The antibody Fv covered a methionine-rich patch of strands and loops on the acetyl-CoA carboxylase biotin carboxyl carrier protein subunit from Peptoniphilaceae. All structures and binding outcomes described here were computed, and none was measured.

Target sequence: MILRAPLPGKILRLCFKSGEEVKKGDVLCILESMKMEISISAPIGGVLQWKVDEGAVVMRGEIITAVNPR

Starting design: VH: QVQLVQSGAEVKKPGSSVKVSCKASGYTFEWYYISWVRQAPGQGLEYLGIIAIELGTANYNEKFKGRVTITADKSTSTAYMELSSLRSEDTAVYYCARGDPGSYGTNIAFDVWGQGTMVTVSS VL: DVVMTQSPLSLPVTLGQPASISCRSSQSLVDSMGKTDLYWFQQRPGQSPRRLIYEASKRDSGVPDRFSGSGSGTDFTLKISRVEAEDVGVYYCMQDLELPYTFGQGTKLEIK

Predicted complex (target, then binder):
């Protein structure tokens, strides 16, 4: 499953490493938009693969990660 | 054209709550932010809080100590501000204003304002 | 919280003459991307505020070029090169460097 940025902003923090297993609802990363820190949560459980690095500036809809169920 | 239309004036007693609505039109509501600002009679502007519509994430001015709640309904393109435990000093015009994050989340705050909602708190 | 201090609080001006409004912040308004997080708003009598200037010096769409913003760091100025009758109102500076957003006290511009 591909996850896209719901809002434009800067990736402040990646909370997991690529290859780690996550659960539905886990906070995957923190996005800064309009000076707010916004949590991006996993919509499903699975193995995480990042497509961006910490510090990346992303547009709305830009691919940020994939979460693949086992 | 981008427009924010607010609910009508309200008269409230101390200790009660008020909920003001802000209906957006002319743009993709969930792509933007809504902030709330108030102005007491003859006074300056005071920031209350902001909501990121897409996710419903809100931030509040701590001055109000949890008395303010900001929400949004994407299906009706409407934002809400609720102020509880009203006091006479909460008598003010309450404005909603749109925030445009742009392509990269760069701040272009308060580009469109609602017409204001007078809230009067009296015994 | 960032404190915004305006001066003067009352500004009587003769039509056709220049006007200048000062705003000082309690800390630098330059953010981590090098942007200056300073705005000017105009509130005409009986109206909602209107954004005039963003990023300290950039005019909003539809704002006459007789309005200009300048300054850096903590000291900012709004200038009106030639005051017109429609410029009557209250002018506010605002910062969005950090939450909560904060406004100056306002400067009431009146025609003598």
């Amino acid at each position: 499953m591909i996850l896209r940025a719901p809002l434009p902003g800067k990736i402040l923090r990646l909370c997991f490493k690529s290859g780690e297993e996550v659960k539905k609802g886990d906070v995957l990363c923190i996005l800064e938009s309009m000076k707010m820190e916004i949590s991006i949560s996993a919509p499903i459980g699975g193995v995480l693969q990042w497509k961006v690095d910490e510090g990346a500036v992303v547009m709305r809809g830009e691919i940020i990660t994939a979460v693949n169920p086992r | 054209q981008v427009q924010l239309v607010q609910s009508g004036a309200e008269v409230k007693k101390p200790g009660s709550s008020v909920k003001v609505s802000c209906k957006a039109s002319g743009y993709t509501f969930e792509w933007y932010y809504i902030s709330w600002v108030r102005q007491a009679p003859g006074q300056g502007l005071e920031y209350l809080g902001i909501i990121a519509i897409e996710l419903g994430t809100a931030n509040y001015n701590e001055k109000f100590k949890g008395r303010v709640t900001i929400t949004a309904d994407k299906s009706t393109s409407t934002a809400y501000m609720e102020l509880s435990s009203l006091r006479s000093e909460d008598t003010a015009v309450y404005y909603c204003a749109r925030g445009d994050p742009g392509s990269y989340g760069t701040n272009i705050a308060f580009d469109v304002w609602g017409q204001g909602t007078m809230v009067t708190v009296s015994s | 919280d960032v404190v915004m201090t305006q001066s003067p609080l009352s500004l009587p001006v003769t039509l056709g003459q220049p006007a200048s409004i000062s705003c000082r912040s309690s800390q630098s308004l330059v953010d981590s991307m090098g942007k200056t997080d300073l705005y000017w708003f105009q509130q005409r009598p009986g109206q909602s505020p209107r954004r005039l200037i963003y990023e300290a010096s950039k005019r909003d769409s539809g704002v006459p070029d007789r309005f200009s913003g300048s300054g850096s760091g903590t000291d900012f100025t709004l200038k009106i090169s030639r005051v017109e009758a429609e410029d009557v109102g209250v002018y506010y500076c605002m910062q969005d460097l950090e939450l909560p957003y904060t406004f100056g006290q306002g400067t009431k511009l009146e025609i003598k």

Binder residues carry the prefix H: (heavy chain) or L: (light chain), and target residues have none. Numbering is sequential along each chain and follows no antibody scheme.

At the start, both chains met the target segment comprising Ser33, Met34, Lys35 and Met36, with L:Asp31 and L:Asp37 forming salt bridges to the lysine. The heavy chain also reached Pro6, Leu7 and Pro8, as well as Val57, Met59 and Arg60. Each candidate was made from, and compared with, the best design so far, called the baseline.

The edit H:G99D placed an aspartate in CDR-H3, where glycine had only grazed Met34. The candidate was a poorer predicted binder and was dropped. Its position on the target could not be modelled reliably, but the loop may have needed the small size or flexibility of glycine.

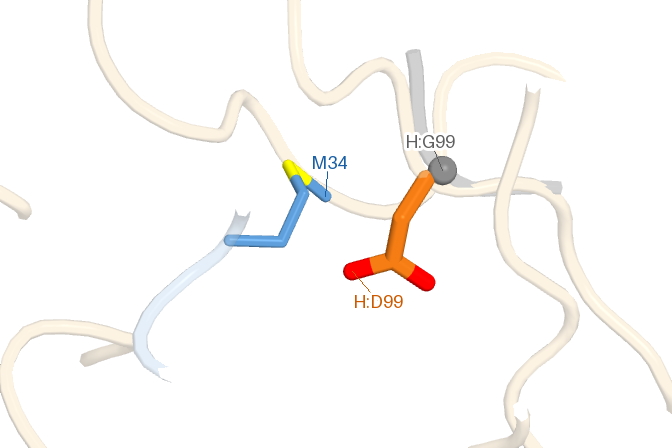
H:G99D laid onto the baseline pose near Met34, with the old residue in gray, the new one in orange and the target in blue. Throughout, dashed lines are the polar contacts of just the one model drawn; the text counts only contacts that most of the models share.

Further along CDR-H3, H:Y104L replaced a tyrosine that rested against Val57 and Met59. Predicted binding was about the same, so the baseline stood. Leucine kept only the Met59 contact. Elsewhere, H:Gly105 and H:Asn107 lost hydrogen bonds to the Met34 backbone, while H:Tyr33 gained one to the Ser33 backbone. A smaller hydrophobic side chain apparently sufficed.

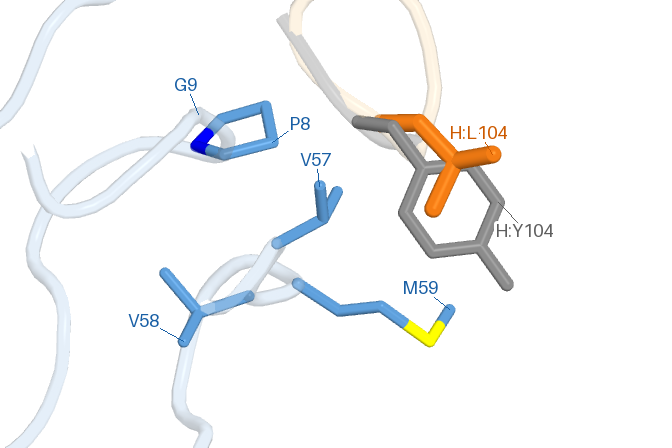
H:Y104L with Pro8, Gly9, Val57, Val58 and Met59.

In CDR-H1, H:W31I exchanged a tryptophan that lay against Arg60 and hydrogen-bonded to it through the binder's backbone. The prediction hardly moved, and tryptophan was retained. Isoleucine made both interactions, suggesting that neither required the indole ring.

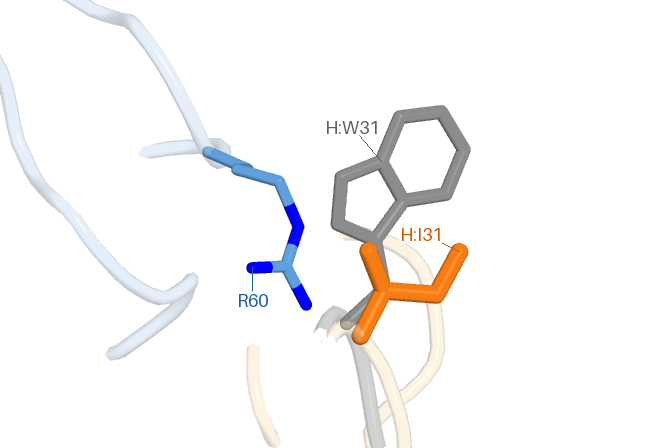
H:W31I beside Arg60.

H:Y33K, also in CDR-H1, removed a tyrosine that contacted Leu7, Ser33, Met34 and Met36 and hydrogen-bonded to Ser33. The result was a far poorer predicted binder, which was set aside. No dependable model of the complex emerged. Lysine probably suffered from bringing a charge, and no flat ring, to a largely nonpolar surface.

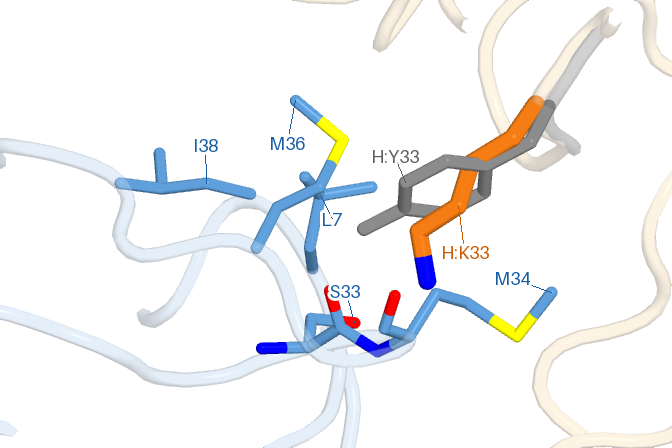
H:Y33K laid onto the baseline pose among Leu7, Ser33, Met34, Met36 and Ile38.

H:T57I altered a CDR-H2 threonine that leaned on Met36. This candidate was a better predicted binder and became the baseline. Isoleucine still met Met36, and H:Tyr33 gained a hydrogen bond to the Ser33 backbone, although H:Gly105 lost its bond to Met34 and H:Asn107 its contact with Lys35. A similarly branched but fully nonpolar side chain plausibly suited the methionine better.

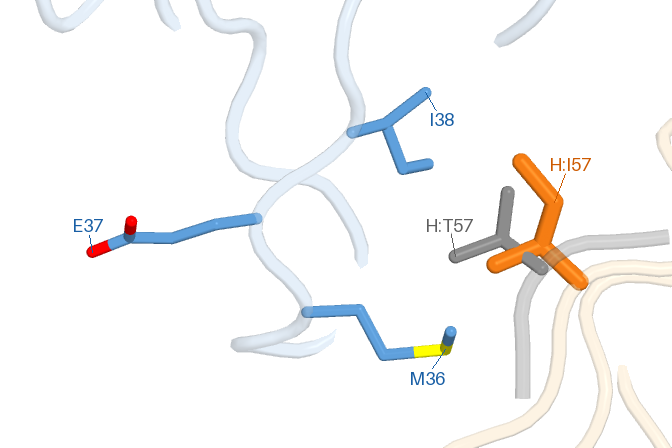
H:T57I with Met36, Glu37 and Ile38.

In CDR-L3, L:L99E put glutamate in place of a leucine that sat against Lys35 and Met36. It gave a much poorer predicted binder and was not kept. The binding pose was too uncertain to assign contacts. Any attraction to Lys35 presumably failed to repay the loss of nonpolar packing and the cost of a charge beside Met36.

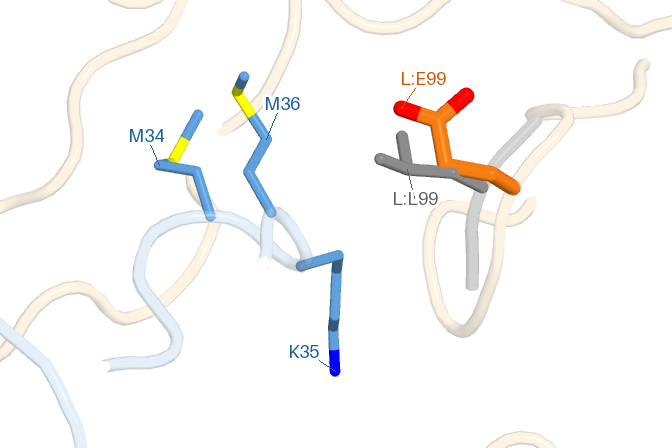
L:L99E with Met34, Lys35 and Met36.

H:Y33F took the hydroxyl off the CDR-H1 tyrosine, which now bonded to both the side chain and backbone of Ser33 while touching Leu7, Met34 and Met36. A better predicted binder resulted, and the edit joined H:T57I in the baseline. Phenylalanine stayed against Leu7, Ser33 and Met34, without the hydrogen bonds or the Met36 contact, and H:Leu55 lost touch with Leu7. Together with the lysine result, this suggested that the ring mattered most. The hydroxyl's bonds may not have repaid its removal from water.

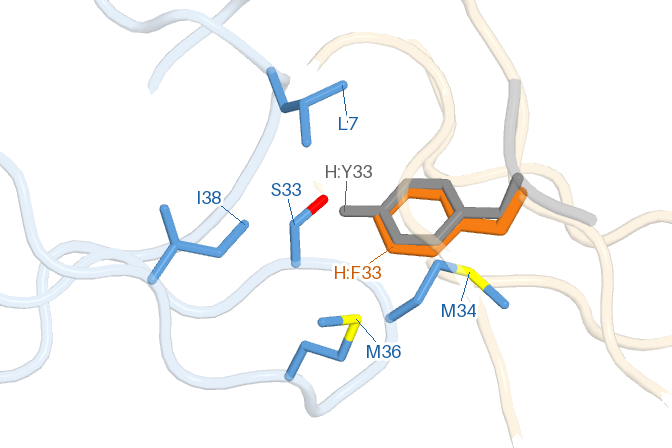
H:Y33F among Leu7, Ser33, Met34, Met36 and Ile38.

H:N107D changed a CDR-H3 asparagine that touched Met34 and hydrogen-bonded to its backbone. The candidate was neither a better nor a poorer predicted binder, and asparagine stayed. Aspartate kept the Met34 contact and formed a salt bridge with Lys35, but the hydrogen bond disappeared, as did one from the L:Leu97 backbone to Lys35. The gain and losses may have cancelled.

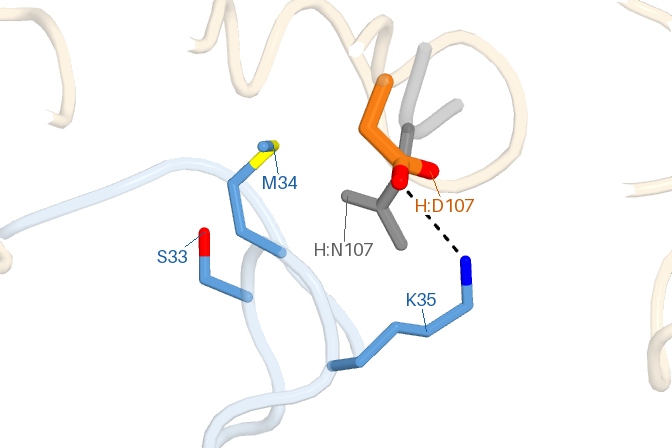
H:N107D with Ser33, Met34 and Lys35.

With H:G99R, arginine replaced the CDR-H3 glycine at the fringe of Met34. This made a poorer predicted binder, leaving the baseline unchanged. Arginine packed against Met34 and contacts appeared elsewhere, but H:Asn107 lost both its packing and its hydrogen bond there. Since both charges had fared badly, the position probably had little tolerance for added bulk or charge of either sign.

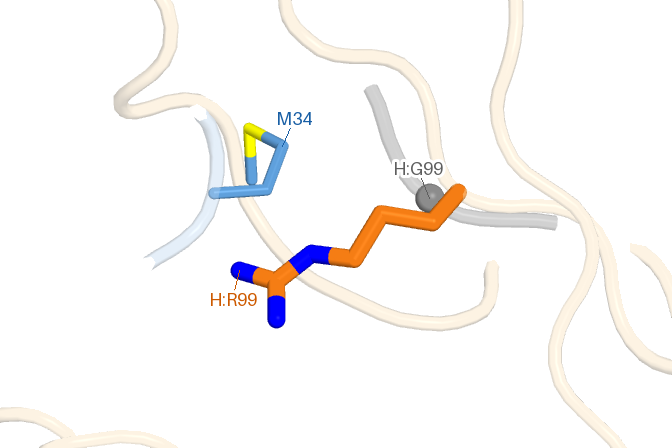
H:G99R beside Met34.

H:I108Y introduced tyrosine for a CDR-H3 isoleucine that made only marginal contact with Met34. The candidate proved a better predicted binder and was carried forward as the baseline. Tyrosine was just as peripheral, so the contacts did not explain the gain. It may have helped to support the loop's shape.

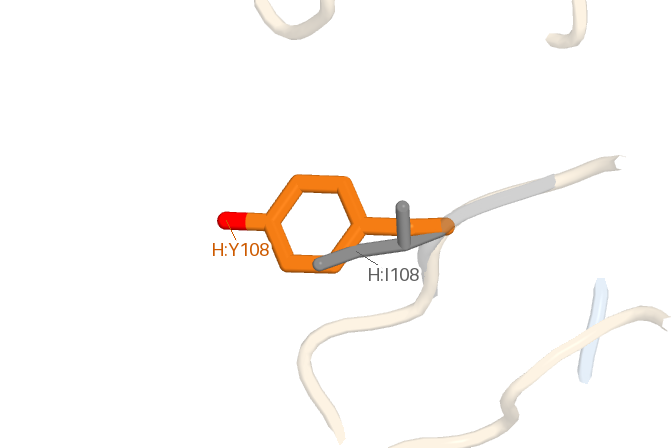
H:I108Y, with no target residue close enough to be drawn.

In the same loop, H:D100W substituted tryptophan for an aspartate that scarcely reached Met34. As a poorer predicted binder, the candidate was discarded. Tryptophan itself made little contact. H:Tyr104 shifted from Met59 to Gly9 and Lys10, L:Ser32 lost a hydrogen bond to Lys10, and H:Phe33 gained contact with Met36. The large ring possibly rearranged the loop unfavorably.

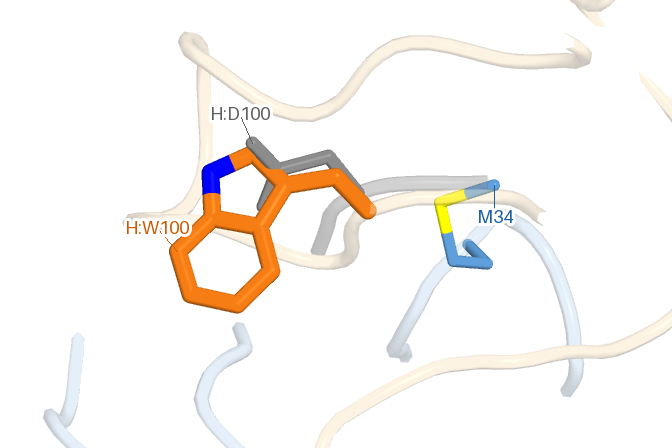
H:D100W near Met34.

L:L97I swapped a CDR-L3 leucine, only lightly in touch with Lys35, for its isomer. Predicted binding was essentially unchanged, and the edit was not adopted. Isoleucine hydrogen-bonded to Lys35 through its backbone, as leucine had in the starting design, so side-chain branching seemed to matter little.

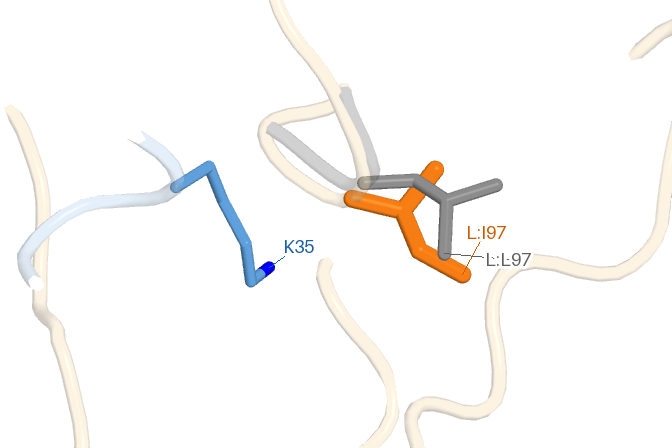
L:L97I beside Lys35.

H:A58L enlarged a CDR-H2 alanine that just brushed Met36. The outcome was a far poorer predicted binder, and alanine was kept. Leucine hardly touched Met36 either, although H:Phe33, H:Ile50 and H:Ile57 all gained contact with it and L:Leu99 lost contact with Lys35. These shifts did not readily explain so large a drop, which might have reflected crowding within the antibody.

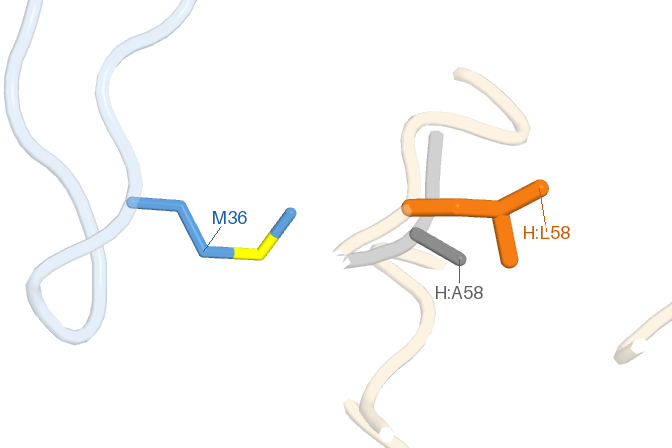
H:A58L near Met36.

H:G102D added a side chain to a CDR-H3 glycine that skirted Pro8. This candidate was a poorer predicted binder than the baseline and went no further. The contacts were unchanged and offered no explanation. Aspartate may have restricted the backbone or been ill suited to the nonpolar proline nearby.

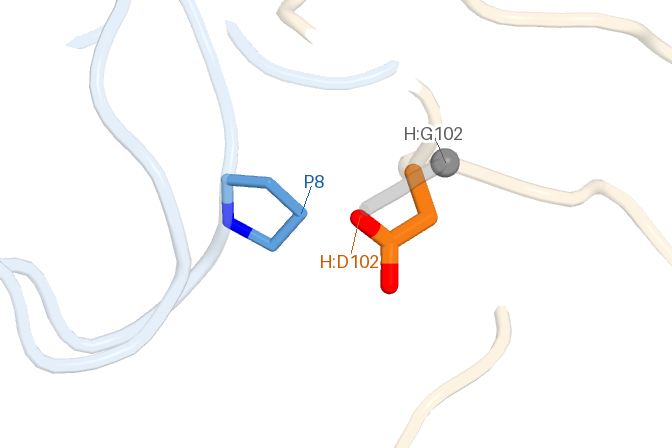
H:G102D near Pro8.

In CDR-H2, H:L55N replaced a leucine nestled against Pro6 and Ile38. The edit produced a poorer predicted binder and was rejected. Asparagine left Pro6 and only skimmed Ile38, while H:Glu54 came to touch Pro6 and Leu7, and H:Ile57 to touch Met36. A polar amide was probably a poor match for this hydrophobic patch.

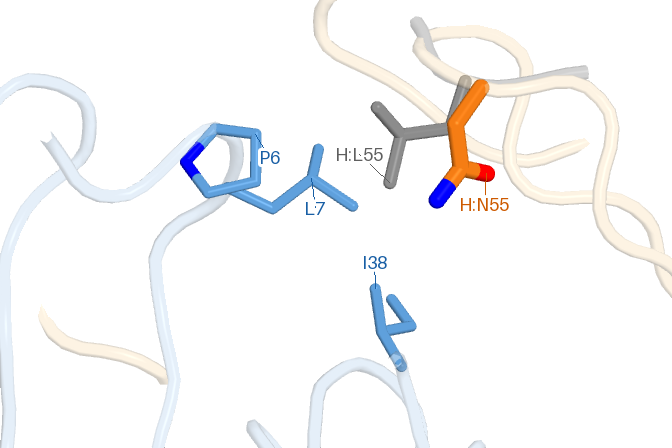
H:L55N with Pro6, Leu7 and Ile38.

The best design of the series carried H:Y33F, H:T57I and H:I108Y. It was a far better predicted binder than the start, and its interface was modelled with confidence.

Final design: VH: QVQLVQSGAEVKKPGSSVKVSCKASGYTFEWYFISWVRQAPGQGLEYLGIIAIELGIANYNEKFKGRVTITADKSTSTAYMELSSLRSEDTAVYYCARGDPGSYGTNYAFDVWGQGTMVTVSS VL: DVVMTQSPLSLPVTLGQPASISCRSSQSLVDSMGKTDLYWFQQRPGQSPRRLIYEASKRDSGVPDRFSGSGSGTDFTLKISRVEAEDVGVYYCMQDLELPYTFGQGTKLEIK

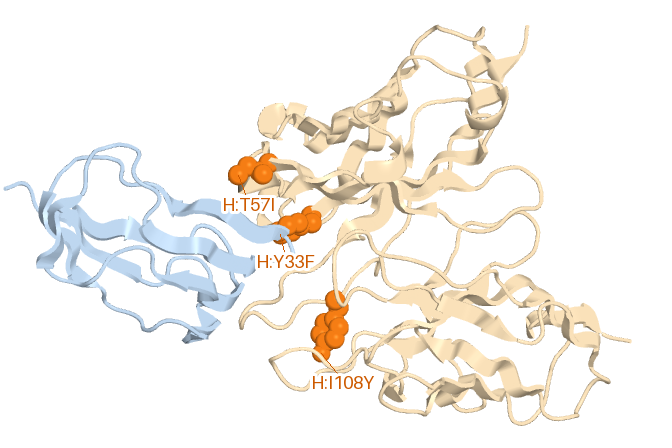
The whole final complex, with the target in pale blue, the binder in pale orange and the side chains that differ from the start as orange spheres.

Overall, the predictions favored a nonpolar surface around Met34 and Met36, with polar partners for Lys35. The best-supported choices were an aromatic ring at H:33, preferably phenylalanine, against Leu7, Ser33 and Met34, a leucine at H:55 against Pro6 and Ile38, and a leucine at L:99 against Lys35 and Met36. Isoleucine at H:57 and tyrosine at H:108 were also preferred, despite little direct contact in the final model. Among untested positions, H:Ile50 and H:Pro101 lay against Met34, L:Tyr101 bonded to its backbone, and Lys35 was held by the L:Asp37 carboxylate and the L:Asp96 backbone.

Predicted binding tolerated other hydrophobic residues at H:31, H:104 and L:97, and gained nothing from an extra salt bridge at H:107. The predictions argued against trading the packing side chains at H:33, H:55 and L:99 for charged or polar ones, and against enlarging H:Ala58, H:Gly99, H:Asp100 or H:Gly102, even though these hardly met the target.